The starting design was a 123-residue nanobody directed at dUTP diphosphatase, with residues numbered sequentially along each chain.

Target: MTQQAIRGFEVITKYQNEAINLPKRATHHAAGYDIEAAETVVLPSYWRLLITYFLKDMKQWIFQHPMESKSKEAIKVETLMKPTLIPTGLKAYMQEDEYLQIINRSSNPLKRFLSIPNSVGIIDQDYYNNEANEGHIYVQMINFGLNDQTIQKGERIAQGIFTKFLKTDQDTGGEKQRTGGFGSSNSELSGG

Starting nanobody: QVQLVESGGGLVQAGGSLRLSCAASGSITNNGEKGWYRQAPGKERELVAAISSSGTADYADSVKGRFTISRDNAKNTVYLQMNSLKPEDTAVYYCNFNDVYWESGRQIADKYWGKGTPVTVSS

In silico complex, binder last:
Amino acid sequence: MTQQAIRGFEVITKYQNEAINLPKRATHHAAGYDIEAAETVVLPSYWRLLITYFLKDMKQWIFQHPMESKSKEAIKVETLMKPTLIPTGLKAYMQEDEYLQIINRSSNPLKRFLSIPNSVGIIDQDYYNNEANEGHIYVQMINFGLNDQTIQKGERIAQGIFTKFLKTDQDTGGEKQRTGGFGSSNSELSGG
Amino acid sequence: QVQLVESGGGLVQAGGSLRLSCAASGSITNNGEKGWYRQAPGKERELVAAISSSGTADYADSVKGRFTISRDNAKNTVYLQMNSLKPEDTAVYYCNFNDVYWESGRQIADKYWGKGTPVTVSS
């Protein structure tokens, strides 16, 4: 059919044998491609984690339990409340003047209280096949519901829209090429 | 700048046990896969064990049932418990951290390697 691919999705090597569905648009005029979870992931409730931490801290203050003092130093509050990353098993290729915009599904905040904390995620064109993770796309999510929720493998979790961007007349910031992340070759032995 | 420091290697007799640790200095998000690789003299580096951010572990066939990988994100550390060691386990063991995070709304991936810790299993 086409001899020159200009944009699309591919399954990363790790998931080649895992029956990952490539994203599809739900309807003829939909702008976004539905992105599925590659693995079953538990999304801990933000509120449950916070309440559990607070109650455990108060219990140690009052009762001084030996086992809890041994585990006391494990977790800062901000670590408990960080988003959960959901693997997609996907990478995306596109033109150099494009990016992939990752956005929430409309039903996630309304019915499930699930939020994508950066609102709009950006996958740069040069993220594809990067030396660190092959361009593996993740979706980050916070569960603001009262109960833990489980995202099942194959469940639609976000949508992606390929988008063009423009550059300024004196675009001096784009001279560095990104091939494997940041500066890992400066003071380290190359292992990869 | 993130640096990985391995510890726990050394000389041990066959049938013995060692526990390798790898701690990251610097700022990481702990959102990526962590793993252990090894390289014997004259051989290519091979995966020994990997553990996902969710805690799912994967092992090379040669070490299944003998090695256990675990992670402690609060300490930015990954562990490899090596039991029932054999002379063929002799190698330099390297830890690897993959990290995924957002910077200005853009998804970024980084990969870090340790300098390695030698393990020698005598017969």

CDR3 made most of the interface. Its G105 and Q107 formed backbone hydrogen bonds with target I122, and Q107 also hydrogen-bonded to target Y127 and Y138. The nanobody's V100 and W102 lay against target L85 and Y138, while salt bridges joined its R106 to target D124 and its E33 to target K14. All structures and outcomes here were computed from models of the interface, not measured. Each design was built on and compared with the reference, the best design up to that point.

The first design, E33→P in CDR1, was expected to hurt binding. Glutamate had paired with target K14, whereas proline only grazed target Y138, and the pose shifted. Losing the charge, stiffening the backbone or both may have been responsible.

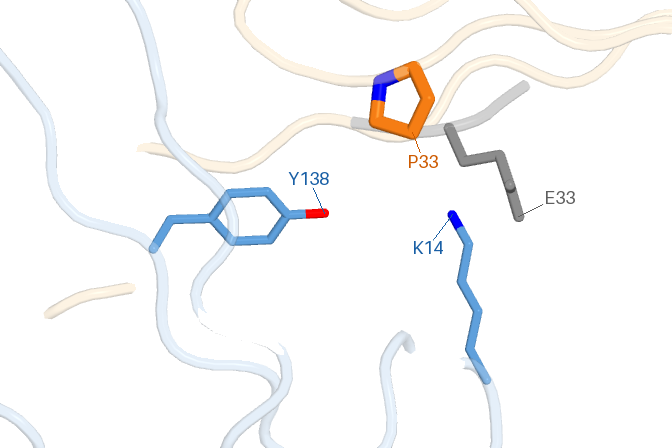
E33→P near target K14 and Y138, with the old side chain gray, the new one orange and target residues blue. Throughout, dashed lines are the polar contacts of just the one model drawn; the text goes by what most predictions agree on, which may be fewer bonds.

T56→N in CDR2 was expected to help. Threonine had made no lasting contact, but asparagine reached target E39, and the nanobody's S52 gained a hydrogen bond to that residue. Its W102 also traded target L85 and Y138 for G121 and I122. Better engagement of E39 plausibly contributed, and this design became the reference.

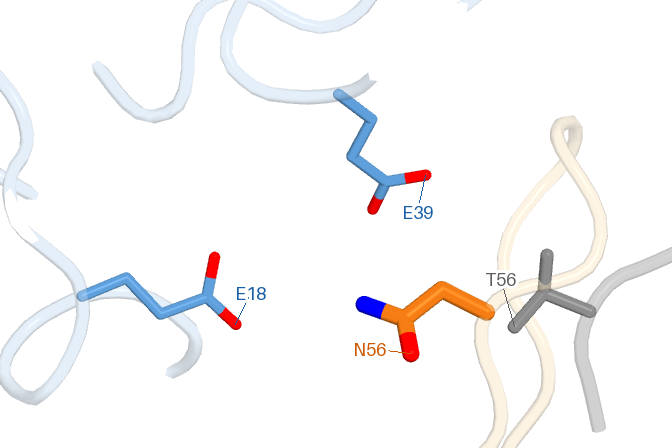
T56→N with target E18 and E39.

With V100→I in CDR3, binding was expected to suffer. Isoleucine touched target L85 and Y138 as valine had, but the pose moved and the nanobody's S52 lost its bond to target E39. The site may have had little room for an extra carbon.

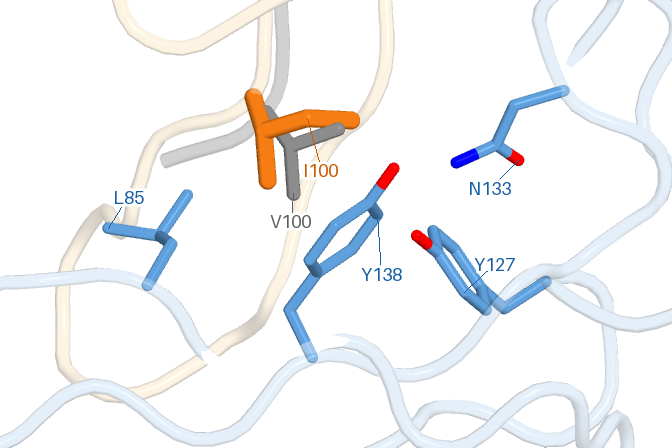
V100→I among target L85, Y127, N133 and Y138.

Combining D110→Y and K111→R in CDR3 was expected to make little difference. Tyrosine gave up aspartate's hydrogen bond to target N186 and lay against target F182 and G183. Arginine kept lysine's hold on target A132 but exchanged a bond to the backbone of target E131 for one to G183. Neither change was kept.

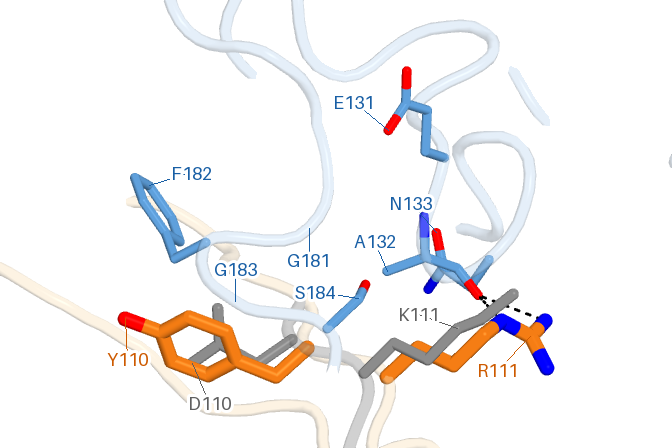
D110→Y and K111→R beside target E131 to N133 and G181 to S184.

S52→Y in CDR2 was expected to hurt. Serine's hydrogen bond to target E39 disappeared, and the ring settled against target K14, which lost some contact with the nanobody's E33. The pose shifted too, suggesting that tyrosine was too bulky here.

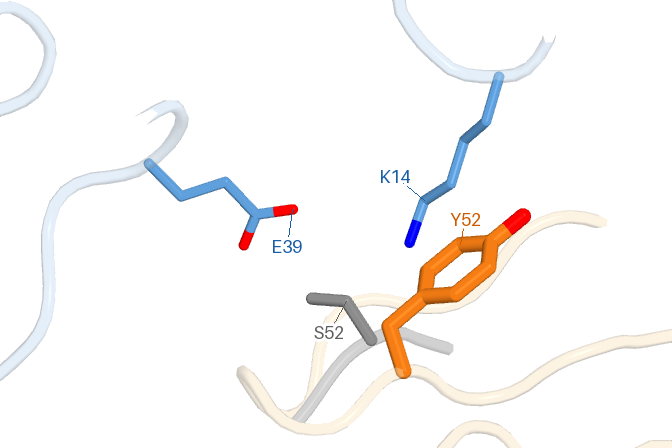
S52→Y with target K14 and E39.

D110→N left predicted binding about the same. Aspartate had touched target G183 and hydrogen-bonded to target N186, while asparagine merely brushed target A132. Those contacts and the negative charge therefore seemed dispensable, and the reference stood.

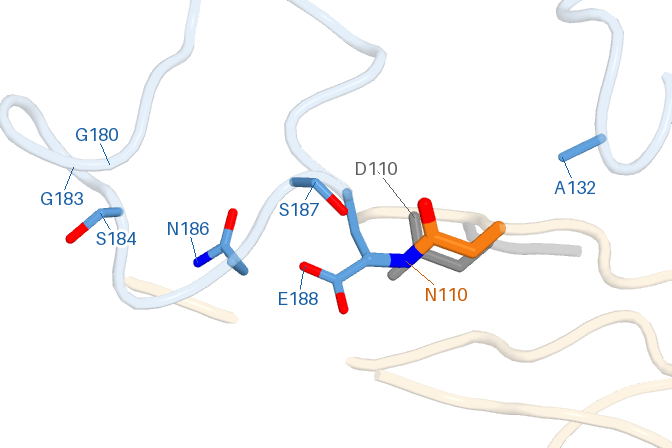
D110→N near target A132, G183, S184 and N186.

Together, V100→S and G105→A in CDR3 were expected to hurt badly. Serine still touched target Y138 and hydrogen-bonded to target N133, but lost valine's contact with target L85. Alanine preserved glycine's backbone bond to target I122. Reduced hydrophobic contact or strain on replacing glycine could each explain the loss, and this design could not separate them.

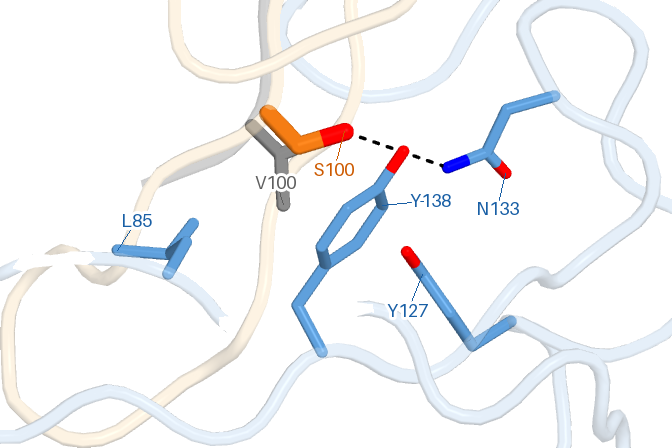
V100→S among target L85, Y127, N133 and Y138.

The CDR3 pair N98→E and D110→Y was expected to help. Asparagine had only skimmed target A132, but the longer glutamate lay against target N133 and Y138 and hydrogen-bonded to both, as suits a carboxylate facing an amide and a hydroxyl. Tyrosine lost aspartate's bond to target N186 and made only glancing contacts. The new bonds offered a plausible explanation, though N98→E was never tried alone. Both changes entered the reference.

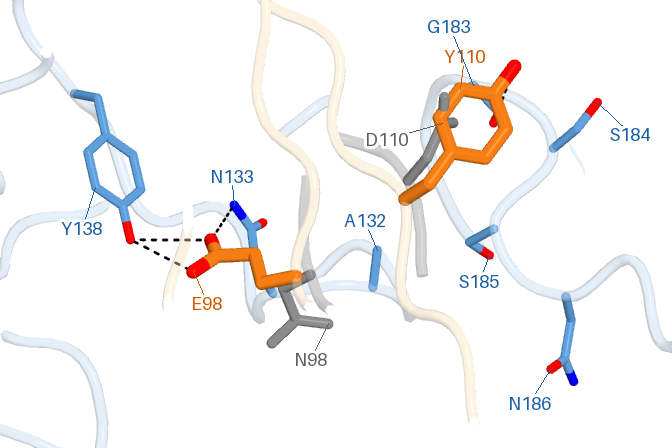
N98→E and D110→Y with target A132, N133, Y138 and G183 to N186.

A large predicted loss of binding followed V100→H. Histidine kept valine's contacts with target L85 and Y138 and added a hydrogen bond to target N133. However, the pose shifted, and the nanobody's E98 came away from target Y138 and its A109 from target Y127. As with isoleucine, a larger side chain apparently disturbed its neighbors.

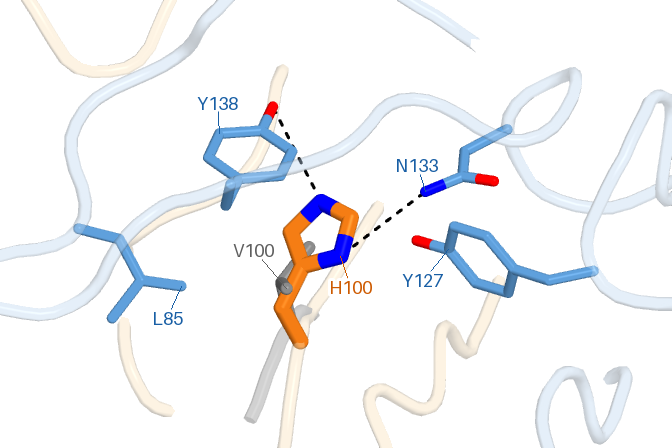
V100→H among target L85, Y127, N133 and Y138.

W102→F in CDR3 was expected to be roughly neutral. In this reference, tryptophan rested on target N118 and Q140, and phenylalanine kept Q140 while exchanging N118 for L85. Either aromatic ring seemed adequate, so tryptophan stayed.

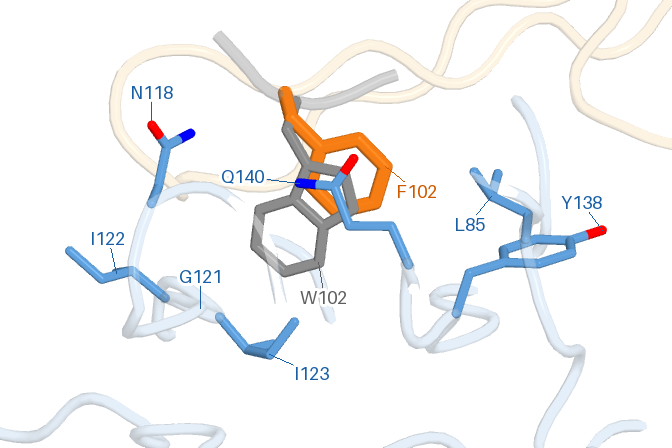
W102→F with nearby target residues including L85, N118, Y138 and Q140.

S52→L was expected neither to help nor to hurt. Leucine could not reproduce serine's hydrogen bond to target E39, but stayed in contact with that residue. This suggested that tyrosine's earlier trouble came more from its size than from the missing bond. Serine was retained.

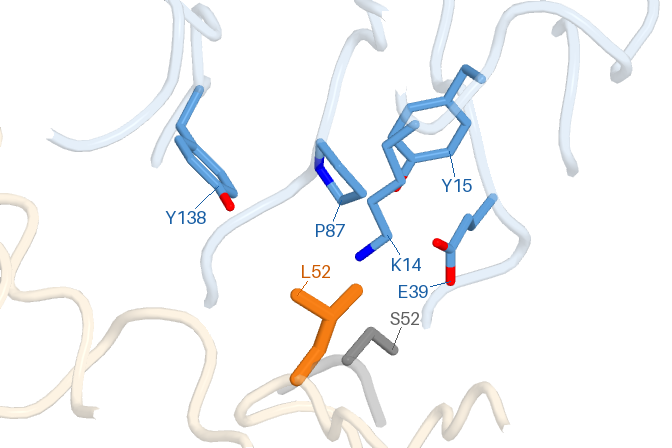
S52→L with target K14, Y15, E39, P87 and Y138.

Next came S54→G in CDR2, which was expected to help. Serine had hydrogen-bonded to target E39, while glycine only brushed target E39, T40 and V41. The nanobody's adjacent S53, however, gained a hydrogen bond to the backbone of target L85. Glycine's flexibility may have let the loop settle better, and this design became the reference.

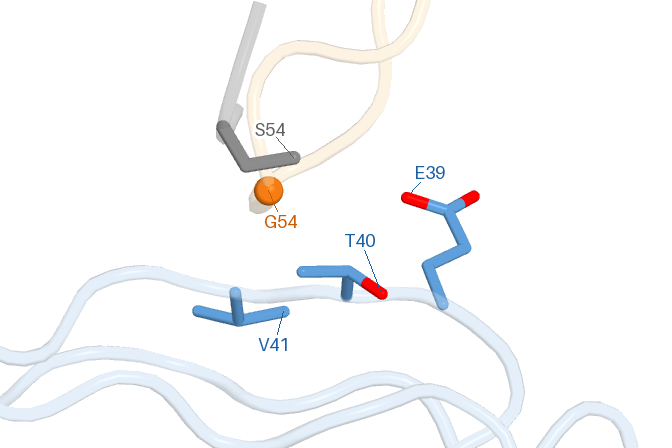
S54→G beside target E39, T40 and V41.

On its own, K111→R had little predicted effect. Arginine preserved lysine's links to target A132 and G183 but lost those to target S184 and S185. Either long, basic side chain appeared to serve, and lysine remained.

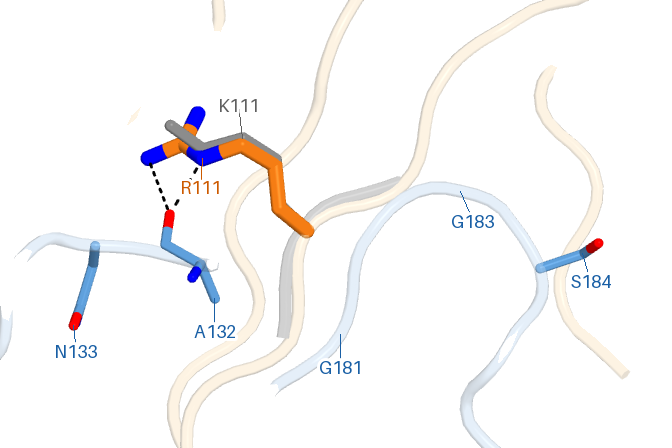
K111→R with target A132, N133, G181, G183 and S184.

Shortening the CDR1 acid with E33→D was expected to hurt. The salt bridge to target K14 survived, but the nanobody's I28 lost its backbone bond to target K82, and its N30 and S53 lost their links to target L85. Taken with the proline result, this suggested that glutamate's reach mattered, since charge alone was not enough.

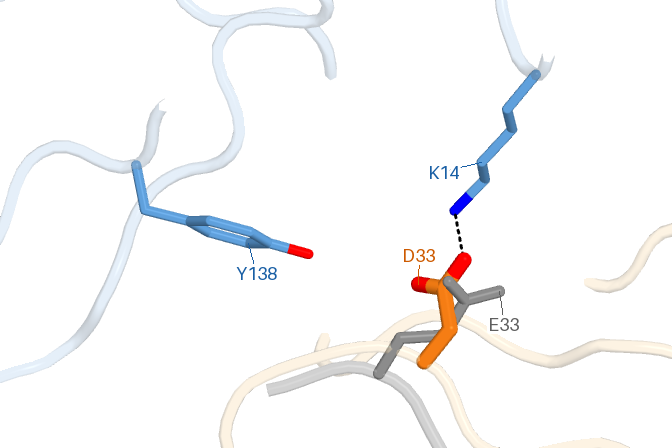
E33→D with target K14 and Y138.

N30→F in CDR1 together with Y110→N in CDR3 left the expected binding essentially unchanged. Phenylalanine lost asparagine's contact with target L85, though the nanobody's N31 and V100 picked it up. In this reference Y110 lay along target G181 and G183 to S185, and its replacement barely reached that stretch. The contacts did not explain why this cost so little. Neither change was carried forward.

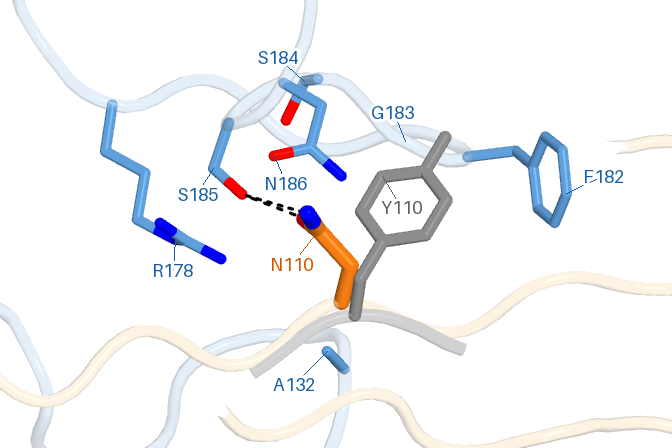
Y110→N near target A132, R178 and F182 to N186.

N30→V was also expected to make no real difference. Valine touched target T79 where asparagine had touched L85, and the nanobody's T29 and N31 engaged target L85 instead. CDR1 seemed able to reach this surface in several ways, and the reference stood.

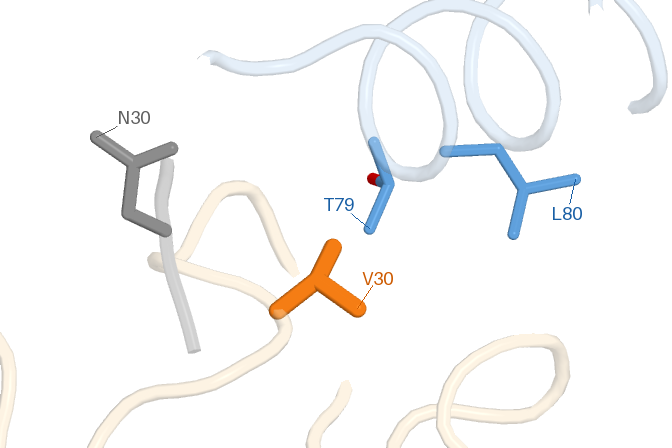
N30→V near target T79 and L80, with the old nanobody laid onto the new pose.

The best design overall was therefore the one completed by S54→G, which also carried T56→N, N98→E and D110→Y. It was predicted to bind far better than the start, with a confidently modelled interface.

Final nanobody: QVQLVESGGGLVQAGGSLRLSCAASGSITNNGEKGWYRQAPGKERELVAAISSGGNADYADSVKGRFTISRDNAKNTVYLQMNSLKPEDTAVYYCNFEDVYWESGRQIAYKYWGKGTPVTVSS

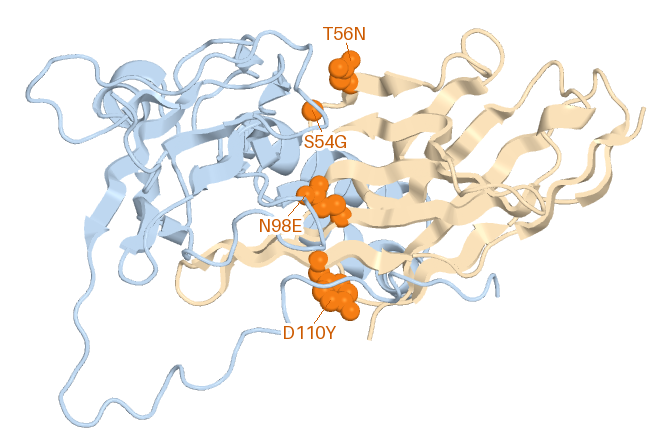
The final complex, with the target pale blue, the nanobody pale orange and side chains differing from the start as orange spheres.

For this target, the predictions favored a CDR3 that pairs its backbone with target I122, places Q107 against target Y127 and Y138, and sets R106 opposite target D124. Around target Y138 they favored compact, hydrophobic valine at nanobody position 100, either aromatic ring tried at 102, and glutamate at 98, though that last change was only tested with a partner. Target K14 was best met by a full-length glutamate at nanobody position 33. Near target E39, the preferred CDR2 had asparagine at 56, glycine at 54, and serine or leucine at 52.

Nanobody positions 30, 110 and 111 tolerated the substitutions tried, even though the last two lay along the target's C-terminal stretch in the final model. The predictions argued against enlarging V100, combining serine there with alanine at 105, putting tyrosine at 52, and replacing E33 with aspartate or proline. They gave little reason to chase an extra hydrogen bond if it unsettled the surrounding contacts.